Substitutions in a minibinder against an IPExxxVDY family protein

The binder covers a face of β-strands and adjoining loops on an IPExxxVDY family protein from Flavobacteriaceae, a surface that mixes aromatic and aliphatic side chains with charged ones. No binding was measured; all structures and effects described here come from computational prediction.

Target sequence: MLFIDSIPYKLGSTFEAISIDLQLVKHFTENLSLYRSYRSSEIYLFGKMFESVCYLWFHNNTLDIVDYVFHKSHYVFIKDSINEELPLEYNLRQDPNINEVRPYTYFNKTAISLVELKREYFKLQVSSIPSMPLIKTD

Starting binder, 89 residues: MTFEEVKKEKPANEQFSKKEGDSYFSANVFVDRDEKKAVLAVFDSDNEELQEKFVSAIKDFLKEMLKDYPEYEIIEVHIDDDYDGVFGN

Modelled complex:
Amino acid sequence: MLFIDSIPYKLGSTFEAISIDLQLVKHFTENLSLYRSYRSSEIYLFGKMFESVCYLWFHNNTLDIVDYVFHKSHYVFIKDSINEELPLEYNLRQDPNINEVRPYTYFNKTAISLVELKREYFKLQVSSIPSMPLIKTD
Amino acid sequence: MTFEEVKKEKPANEQFSKKEGDSYFSANVFVDRDEKKAVLAVFDSDNEELQEKFVSAIKDFLKEMLKDYPEYEIIEVHIDDDYDGVFGN
């Protein structure tokens, strides 16, 4: 997926490799922490520049999750653009009708989801860790 | 993937979100098997009463999931970082 290469923070990177531009948000445990990258950061994705707030989740000093928060006005464009880079059977096709099901896929060792947030925002979450099935399905 | 499969690998990550009326609720769960902690990272909301119900439901789910693993501690941590001001809202 080409858009993953546009993200300046690479999954699997160490905290030391990235830390210069990071602001601590919270240490949850000795091994799990959340950082924010730039309060008014921008990201170039899909041929466009977006205002975005970037969060980085580190486990054992390793970047496992990158979140980009966007205004909801970009939702359809970003979702459609991601799906153009995915094989059809891996598209983010979850109905935005919205209970607790979010658009999600796991492809090429990368989990990708779109998560609605408070008010007028959503986040693009990119992770090296597939979603855990916390709900029994059998 | 079952909890046993997750327990043998990296910490599990799951995102919970819900819309109730005009309010949105969001939380991440991380299971850290080295520290034996299930971290419930709760993002800020504009309705505390409904947020408490949302969080309580996730905690009940986690307790059932971890019922055979009494050594695990469930830790609720609230995140109050305000990204809203960045967008000029």

Each mutant is compared with the baseline, the best design so far, which is initially the starting binder. Substituted positions belong to the binder, and the residues they contact belong to the target.

1. The first mutant is E35H+A41G+D46K+D81R. Loop residue E35 hydrogen-bonds to T29, E30 and N31, strand residue A41 packs against F28 and W57, D46 grazes R119, and D81 pairs with R36 and hydrogen-bonds to Y55. Predicted binding to the target is much lower, and the mutant is discarded. No reliable pose emerges. Repulsion between the new arginine and target R36 is plausible, but no substitution is isolated.

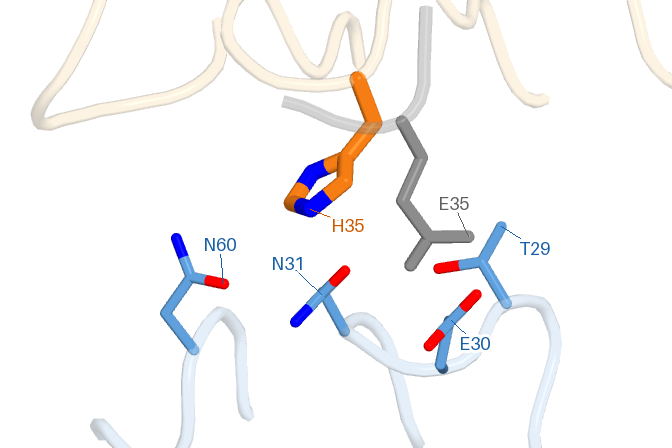
E35H near target T29, E30, N31 and N60, with the old side chain gray, the new one orange and target residues blue. Each close-up shows one of several predicted models, with close polar atoms joined by dashes; the description keeps to bonds found in a majority of the models.

2. E35Q alone removes the charge from the side chain bonded to the target's T29–N31 segment. Here it keeps predicted binding steady, and the baseline stands. Glutamine still hydrogen-bonds to E30 and touches N31, suggesting that the charge is dispensable.

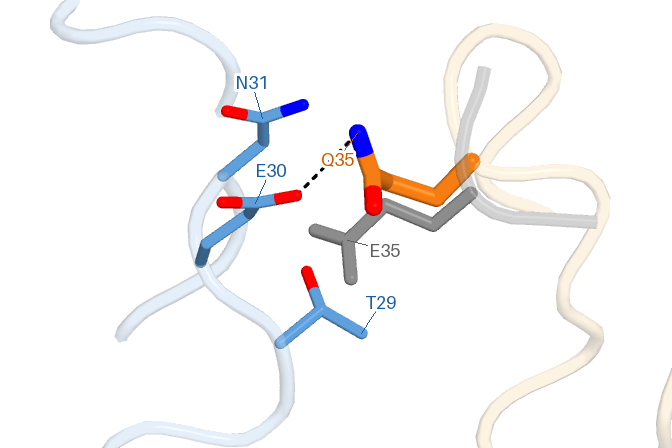
E35Q beside target T29, E30 and N31.

3. F61Y+V86N alters two helical positions: F61 has no persistent target contact, while V86 rests on V53. The binding outlook is likely neutral, so neither is kept. Tyrosine reaches L134 and the backbone of P133, whereas asparagine only brushes R36 and V53. The gain and loss may cancel, or both may be unimportant.

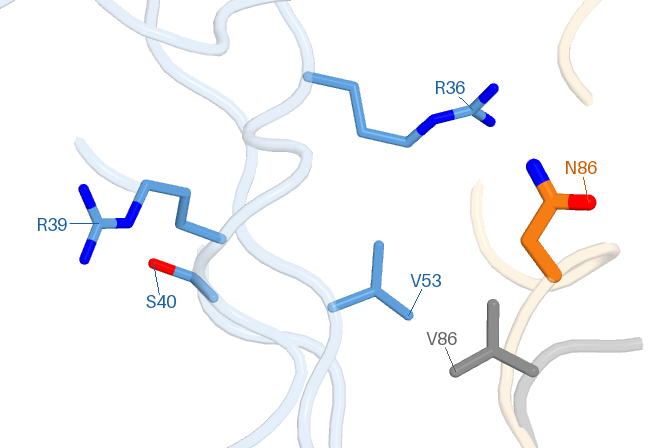
V86N with target R36, R39, S40 and V53.

4. D46L replaces a loop aspartate that scarcely reaches R119. Modelled binding is steady, and the baseline is retained. Leucine is equally detached, which probably explains why exchanging an acid for a hydrocarbon matters so little.

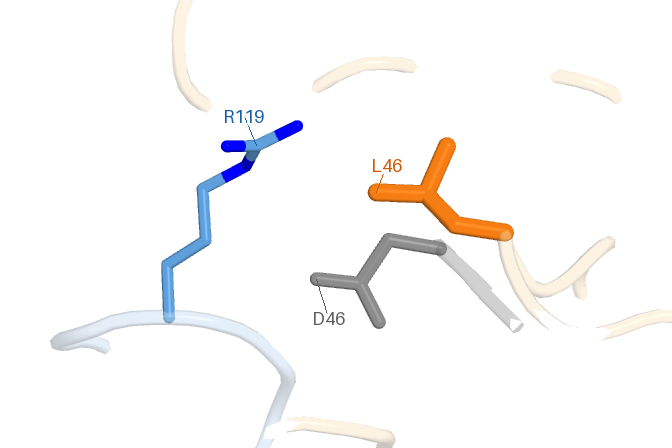
D46L near target R119.

5. In Q15E+F16W+E35S+N89Y, strand residue Q15 lies against R102 and V115 and hydrogen-bonds to K123, F16 touches L134, E35 binds T29–N31, and terminal N89 hydrogen-bonds to Y121. The combination leaves predicted binding level and is not adopted. Glutamate forms a salt bridge with K123 and tryptophan extends to I135 and T137, while the serine and tyrosine barely engage the target. Additional contacts in one region thus need not improve the whole.

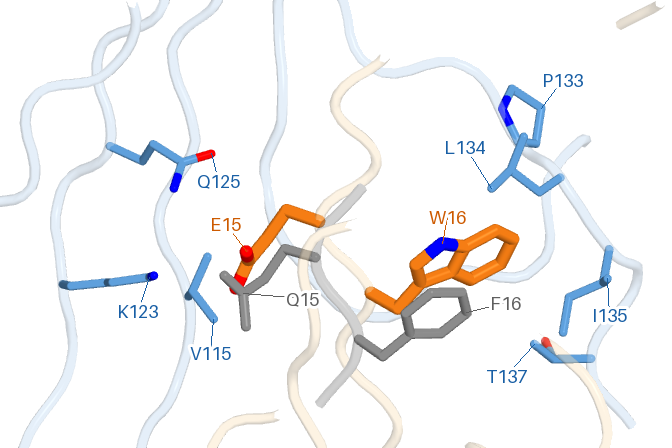
Q15E and F16W with target V115, K123, Q125 and L134 among the surrounding residues.

6. E35D+F61R shortens the acid facing T29–N31 and places a charge at F61, which lacks a stable partner. The binding outlook is likely neutral, leaving the baseline in place. Aspartate retains only N31, and arginine touches I135. The fuller hydrogen bonding of binder E35 again appears unnecessary.

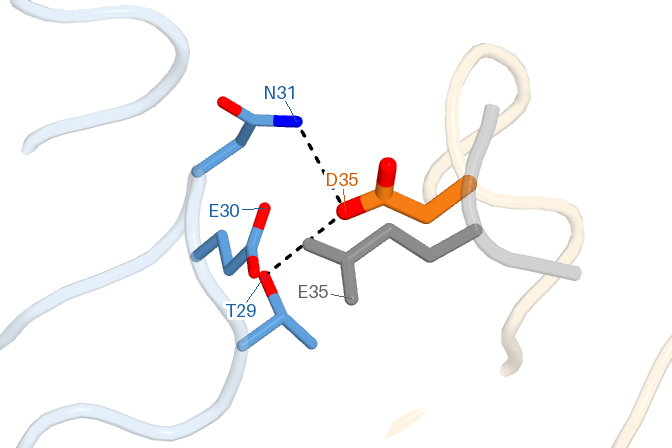
E35D beside target T29, E30 and N31.

7. E14F+F16M+F30V+E35A changes three strand residues and the loop glutamate at T29–N31. E14 pairs with R102 and bonds to the M132 backbone, F16 touches L134, and F30 covers L32, W57 and I65. Computed binding is about the same, and nothing is carried forward. The new phenylalanine meets M132, methionine meets I135, valine keeps only L32, and alanine hardly touches the target. New hydrogen bonds from binder D32 and D34 may offset the losses.

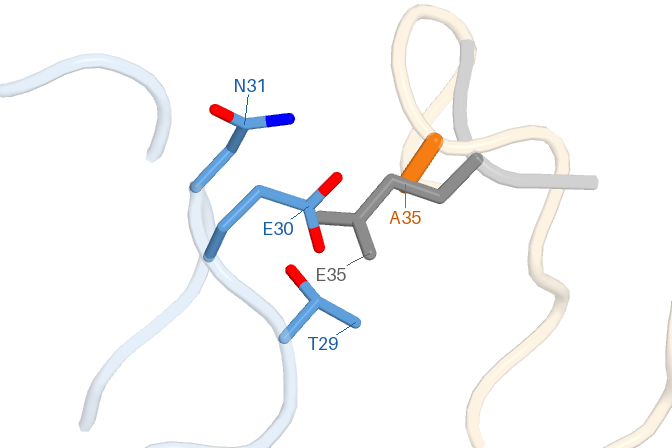
E35A beside target T29, E30 and N31.

8. N13D+Y24K+E35G+F61R replaces N13, a strand residue against I65, and Y24, a strand residue against E116 and L117, along with E35 at T29–N31 and the unengaged F61. Here predicted binding holds steady, as does the baseline. Aspartate and glycine make only glancing contacts. Lysine keeps the tyrosine's partners and adds the R119 backbone, while arginine reaches I135 and K136, possibly compensating.

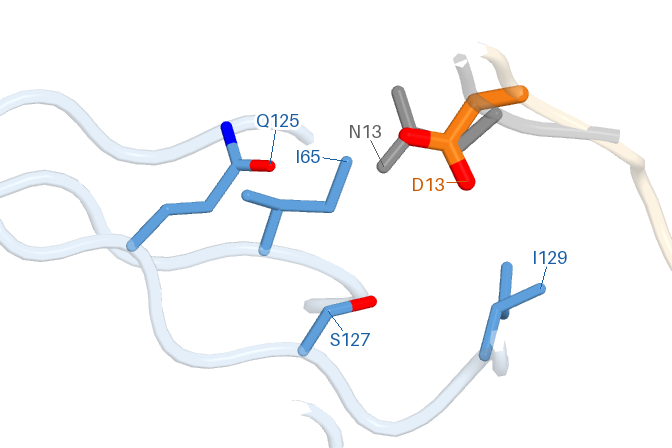
N13D with target I65, Q125, S127 and I129.

9. A41R puts a long, charged side chain where alanine sits against F28 and W57. The binding outlook is likely negative, and the mutant is rejected. Arginine touches W57 but not F28, and binder F43 loses W57. This aromatic patch probably offers little room or compensation for a bulky cation.

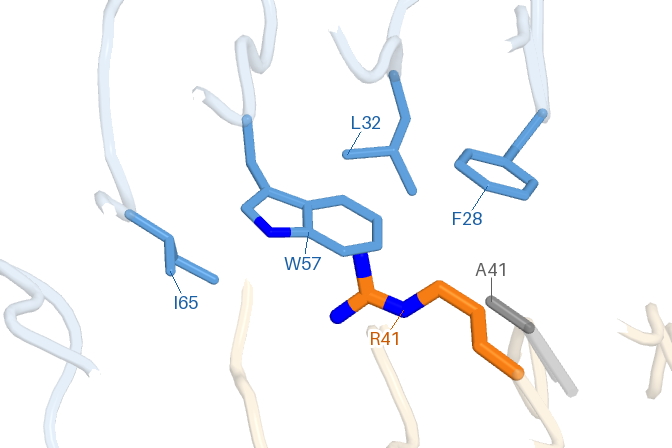
A41R among target F28, L32, W57 and I65.

10. N13F exchanges the amide lying against I65 for an aromatic ring. Predicted binding is much higher, and this mutant becomes the baseline. Phenylalanine packs against both I65 and I129, and its backbone hydrogen-bonds to that of M132. The ring likely fills a hydrophobic site that asparagine leaves underused, helping to align the strand with the target's C-terminal segment.

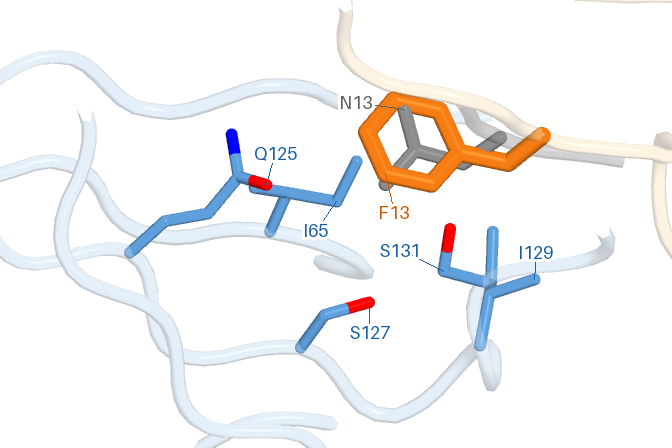
N13F with target I65, Q125, S127, I129 and S131.

11. In Q15L+D44P, Q15 lies against R102 and V115 and now hydrogen-bonds to both K123 and Q125, while loop residue D44 just reaches K118. Here the pair raises predicted binding, and both substitutions join the baseline. Leucine keeps the packing and gains backbone hydrogen bonds to R102 and S131; proline remains peripheral. Leucine may suit V115 and the aliphatic stem of R102, but proline could also help by stiffening its loop.

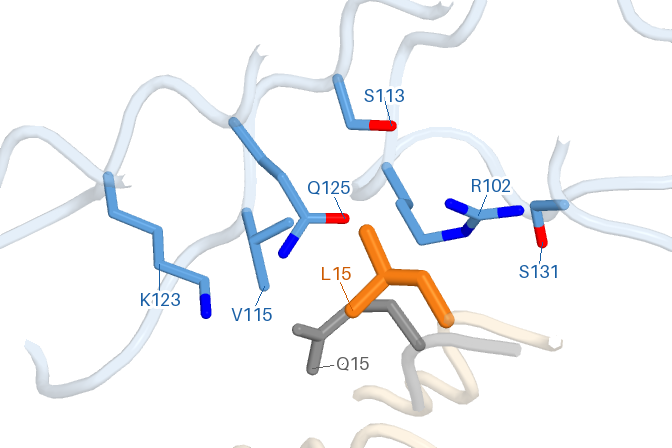
Q15L with target R102, V115, K123, Q125 and S131.

12. Y24W+F61L alters Y24, which contacts L117 and hydrogen-bonds to E116, and F61, which in this baseline rests on L134, I135 and K136. The binding outlook is likely strongly negative, so the baseline is unchanged. Tryptophan preserves the packing without the hydrogen bond, and leucine retains only I135. Either loss could contribute.

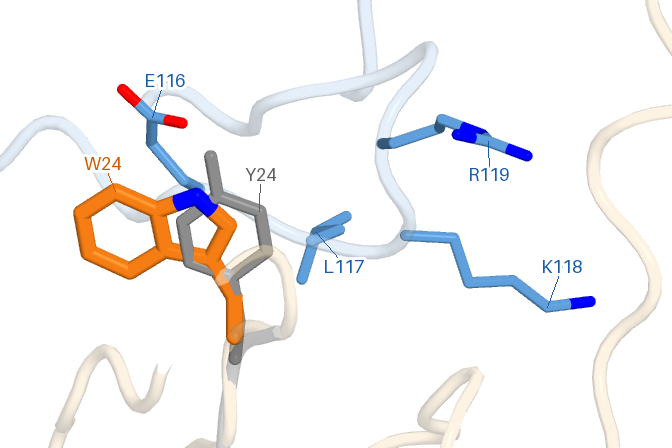
Y24W with target E116, L117, K118 and R119.

13. Y24K alone replaces the tyrosine against E116 and L117. Modelled binding is lower, and the substitution is dropped. Lysine gains a salt bridge to E116 and a bond to the R119 backbone, yet binder E14 and L15 lose hydrogen bonds to the target's C-terminal segment. The local contacts do not explain the decline, which was not apparent in mutant 8.

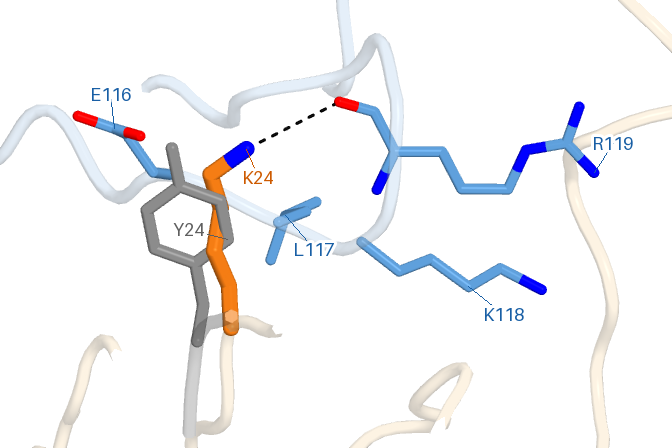
Y24K with target E116, L117, K118 and R119.

14. A41V+F54M enlarges the alanine against F28 and W57 and replaces a helical phenylalanine that grazes T137. Here predicted binding falls sharply, and the mutant is set aside. Both new residues keep the same partners, but binder E14 and L15 again lose hydrogen bonds. Crowding at position 41 would agree with A41R, although F54M might instead disturb the binder's fold.

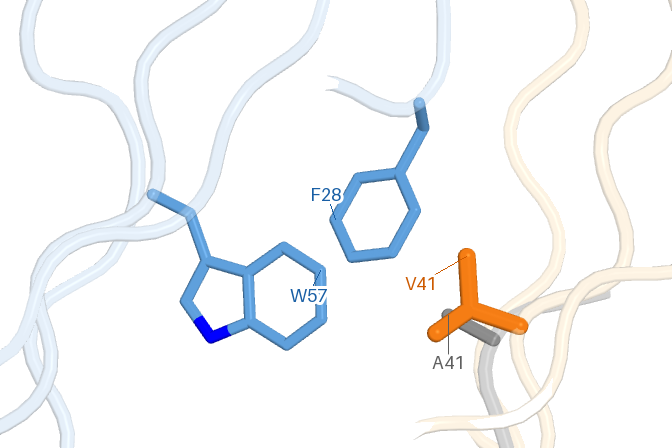
A41V against target F28 and W57.

15. In F30L+E35A+V77S+Y83W, F30 covers L32, W57 and I65, E35 bonds to T29–N31, strand residue V77 touches K26 and F28, and helical Y83 sits among V53, Y55, V69, L117 and Y121. The binding outlook is likely positive, and all four enter the baseline. The pose shifts: tryptophan keeps the tyrosine's partners, adds K118 and hydrogen-bonds to Y55, while leucine retains L32 and W57, alanine T29, and serine F28. Binder K10 also pairs with target D64. Better filling by the indole is plausible, though its contribution is not isolated.

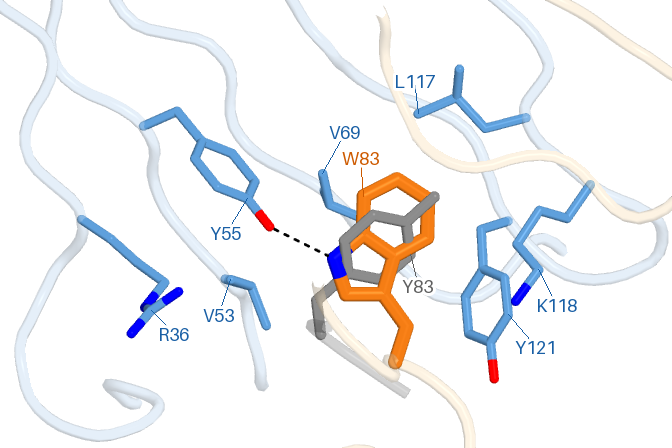
Y83W among target V53, Y55, V69, L117, K118 and Y121.

16. F13T replaces the ring that now contacts I65, Q125, I129 and S131, with its backbone bonded to M132. Predicted binding is much lower, so phenylalanine stays. Threonine holds only I129, and the salt bridge from binder K10 to D64 disappears. Together with N13F, this suggests that the site rewards a large hydrophobic side chain.

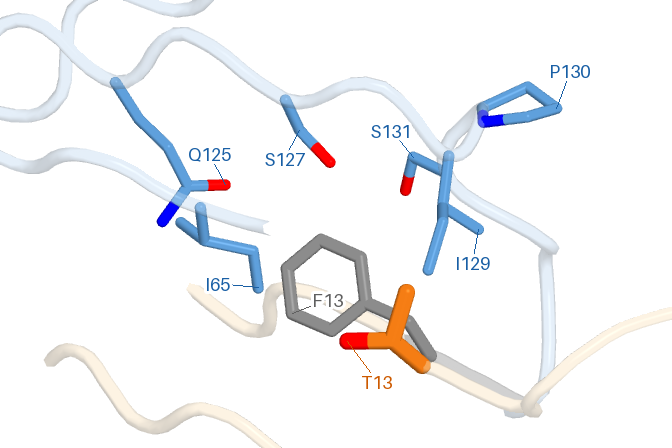
F13T with target I65, Q125, I129 and S131.

17. F3Y+L30D+A35V+I79A changes helical F3 against M132, L30 against L32 and W57, A35 against T29, and loop residue I79 against L34, Y55 and W57. Here the combination greatly lowers predicted binding and is rejected. Positions 3 and 79 lose persistent contact, valine moves to E30, and aspartate keeps L32 but trades W57 for a hydrogen bond to H59. Loss of nonpolar cover around target W57 is a likely contributor.

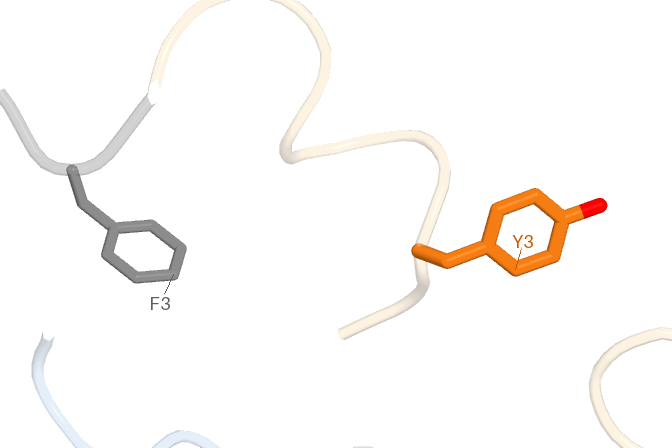
F3Y, with the old binder superposed on the new pose and no target residue close enough to draw.

18. In E9K+S17T+Y24K+F61Y, helical E9 brushes H59, strand residue S17 brushes E100, R102 and V115, Y24 lies on E116 and L117, and F61 touches L134. The binding outlook is likely neutral, and the baseline remains. K9 stays marginal, T17 packs against R102 and V115, K24 pairs with E116, and Y61 bonds to the L134 backbone. The cost of Y24K seen earlier may be offset here or may depend on the background.

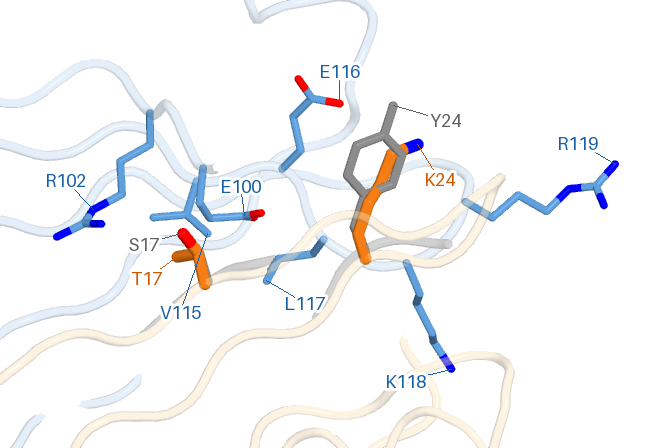
Y24K and S17T with target R102, V115, E116 and L117 among the nearby residues.

19. In L15M+V39A+S45M+D81Y, L15 packs against R102, V115 and Q125, strand residue V39 covers F28 and L32, loop residue S45 grazes K118, and D81 bonds to R36 and Y55. Computed binding is much lower, and none is kept. M15 retains only R102 and loses its backbone hydrogen bonds, A39 gives up L32, M45 has no stable partner, and Y81 touches Y55 without the former polar bonds. Several weakened contacts probably add up.

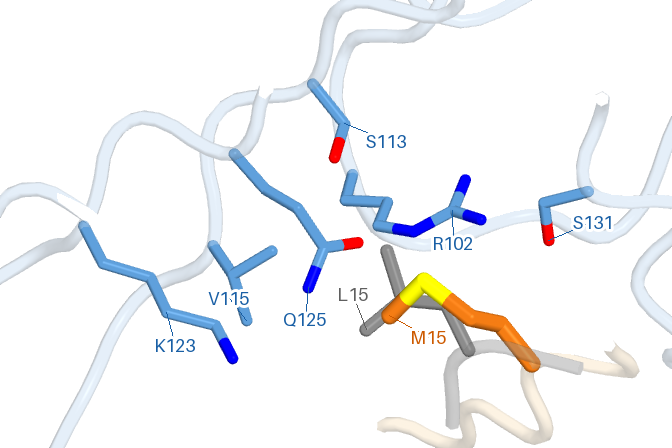
L15M with target R102, V115, K123, Q125 and S131.

The best design is mutant 15, which carries N13F+Q15L+F30L+E35A+D44P+V77S+Y83W. Its modelled interface is confident, and its predicted binding is far above that of the starting binder.

Final binder: MTFEEVKKEKPAFELFSKKEGDSYFSANVLVDRDAKKAVLAVFPSDNEELQEKFVSAIKDFLKEMLKDYPEYEIIESHIDDDWDGVFGN

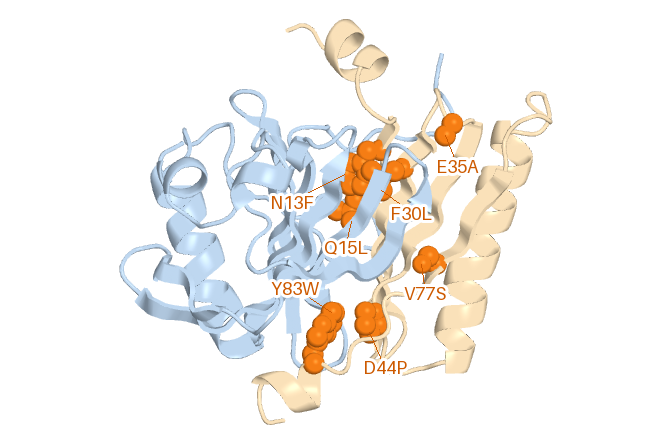
The final complex, with the target pale blue, the binder pale orange and side chains that differ from the start as orange spheres.

The predictions favor, most clearly, a large hydrophobic residue such as phenylalanine at binder position 13, against target I65 and I129. On evidence from combined substitutions, they also favor leucine at 15 against R102 and V115, and tryptophan at 83 among V53, Y55, V69, L117 and Y121. Binder F87, never varied, packs alongside it. The target's F28, L32, L34 and W57 appear to want nonpolar cover from binder positions 30, 39, 41 and 79, with alanine the best supported choice at 41. Tyrosine at 24 and aspartate at 81, opposite target R36, are prudent to keep, although both mutants that replace that aspartate carry other changes.

The models argue against a small polar residue at binder position 13, arginine at 41 and, less certainly, valine at 41 or an acid at 30. Position 35 tolerates several small or polar side chains, and 46 accepts leucine in the starting background. Extra salt bridges and hydrogen bonds at the periphery bring no dependable predicted gain; this target appears to reward well-fitted hydrophobic packing that preserves the hydrogen bonds between binder residues 13–15 and its C-terminal segment.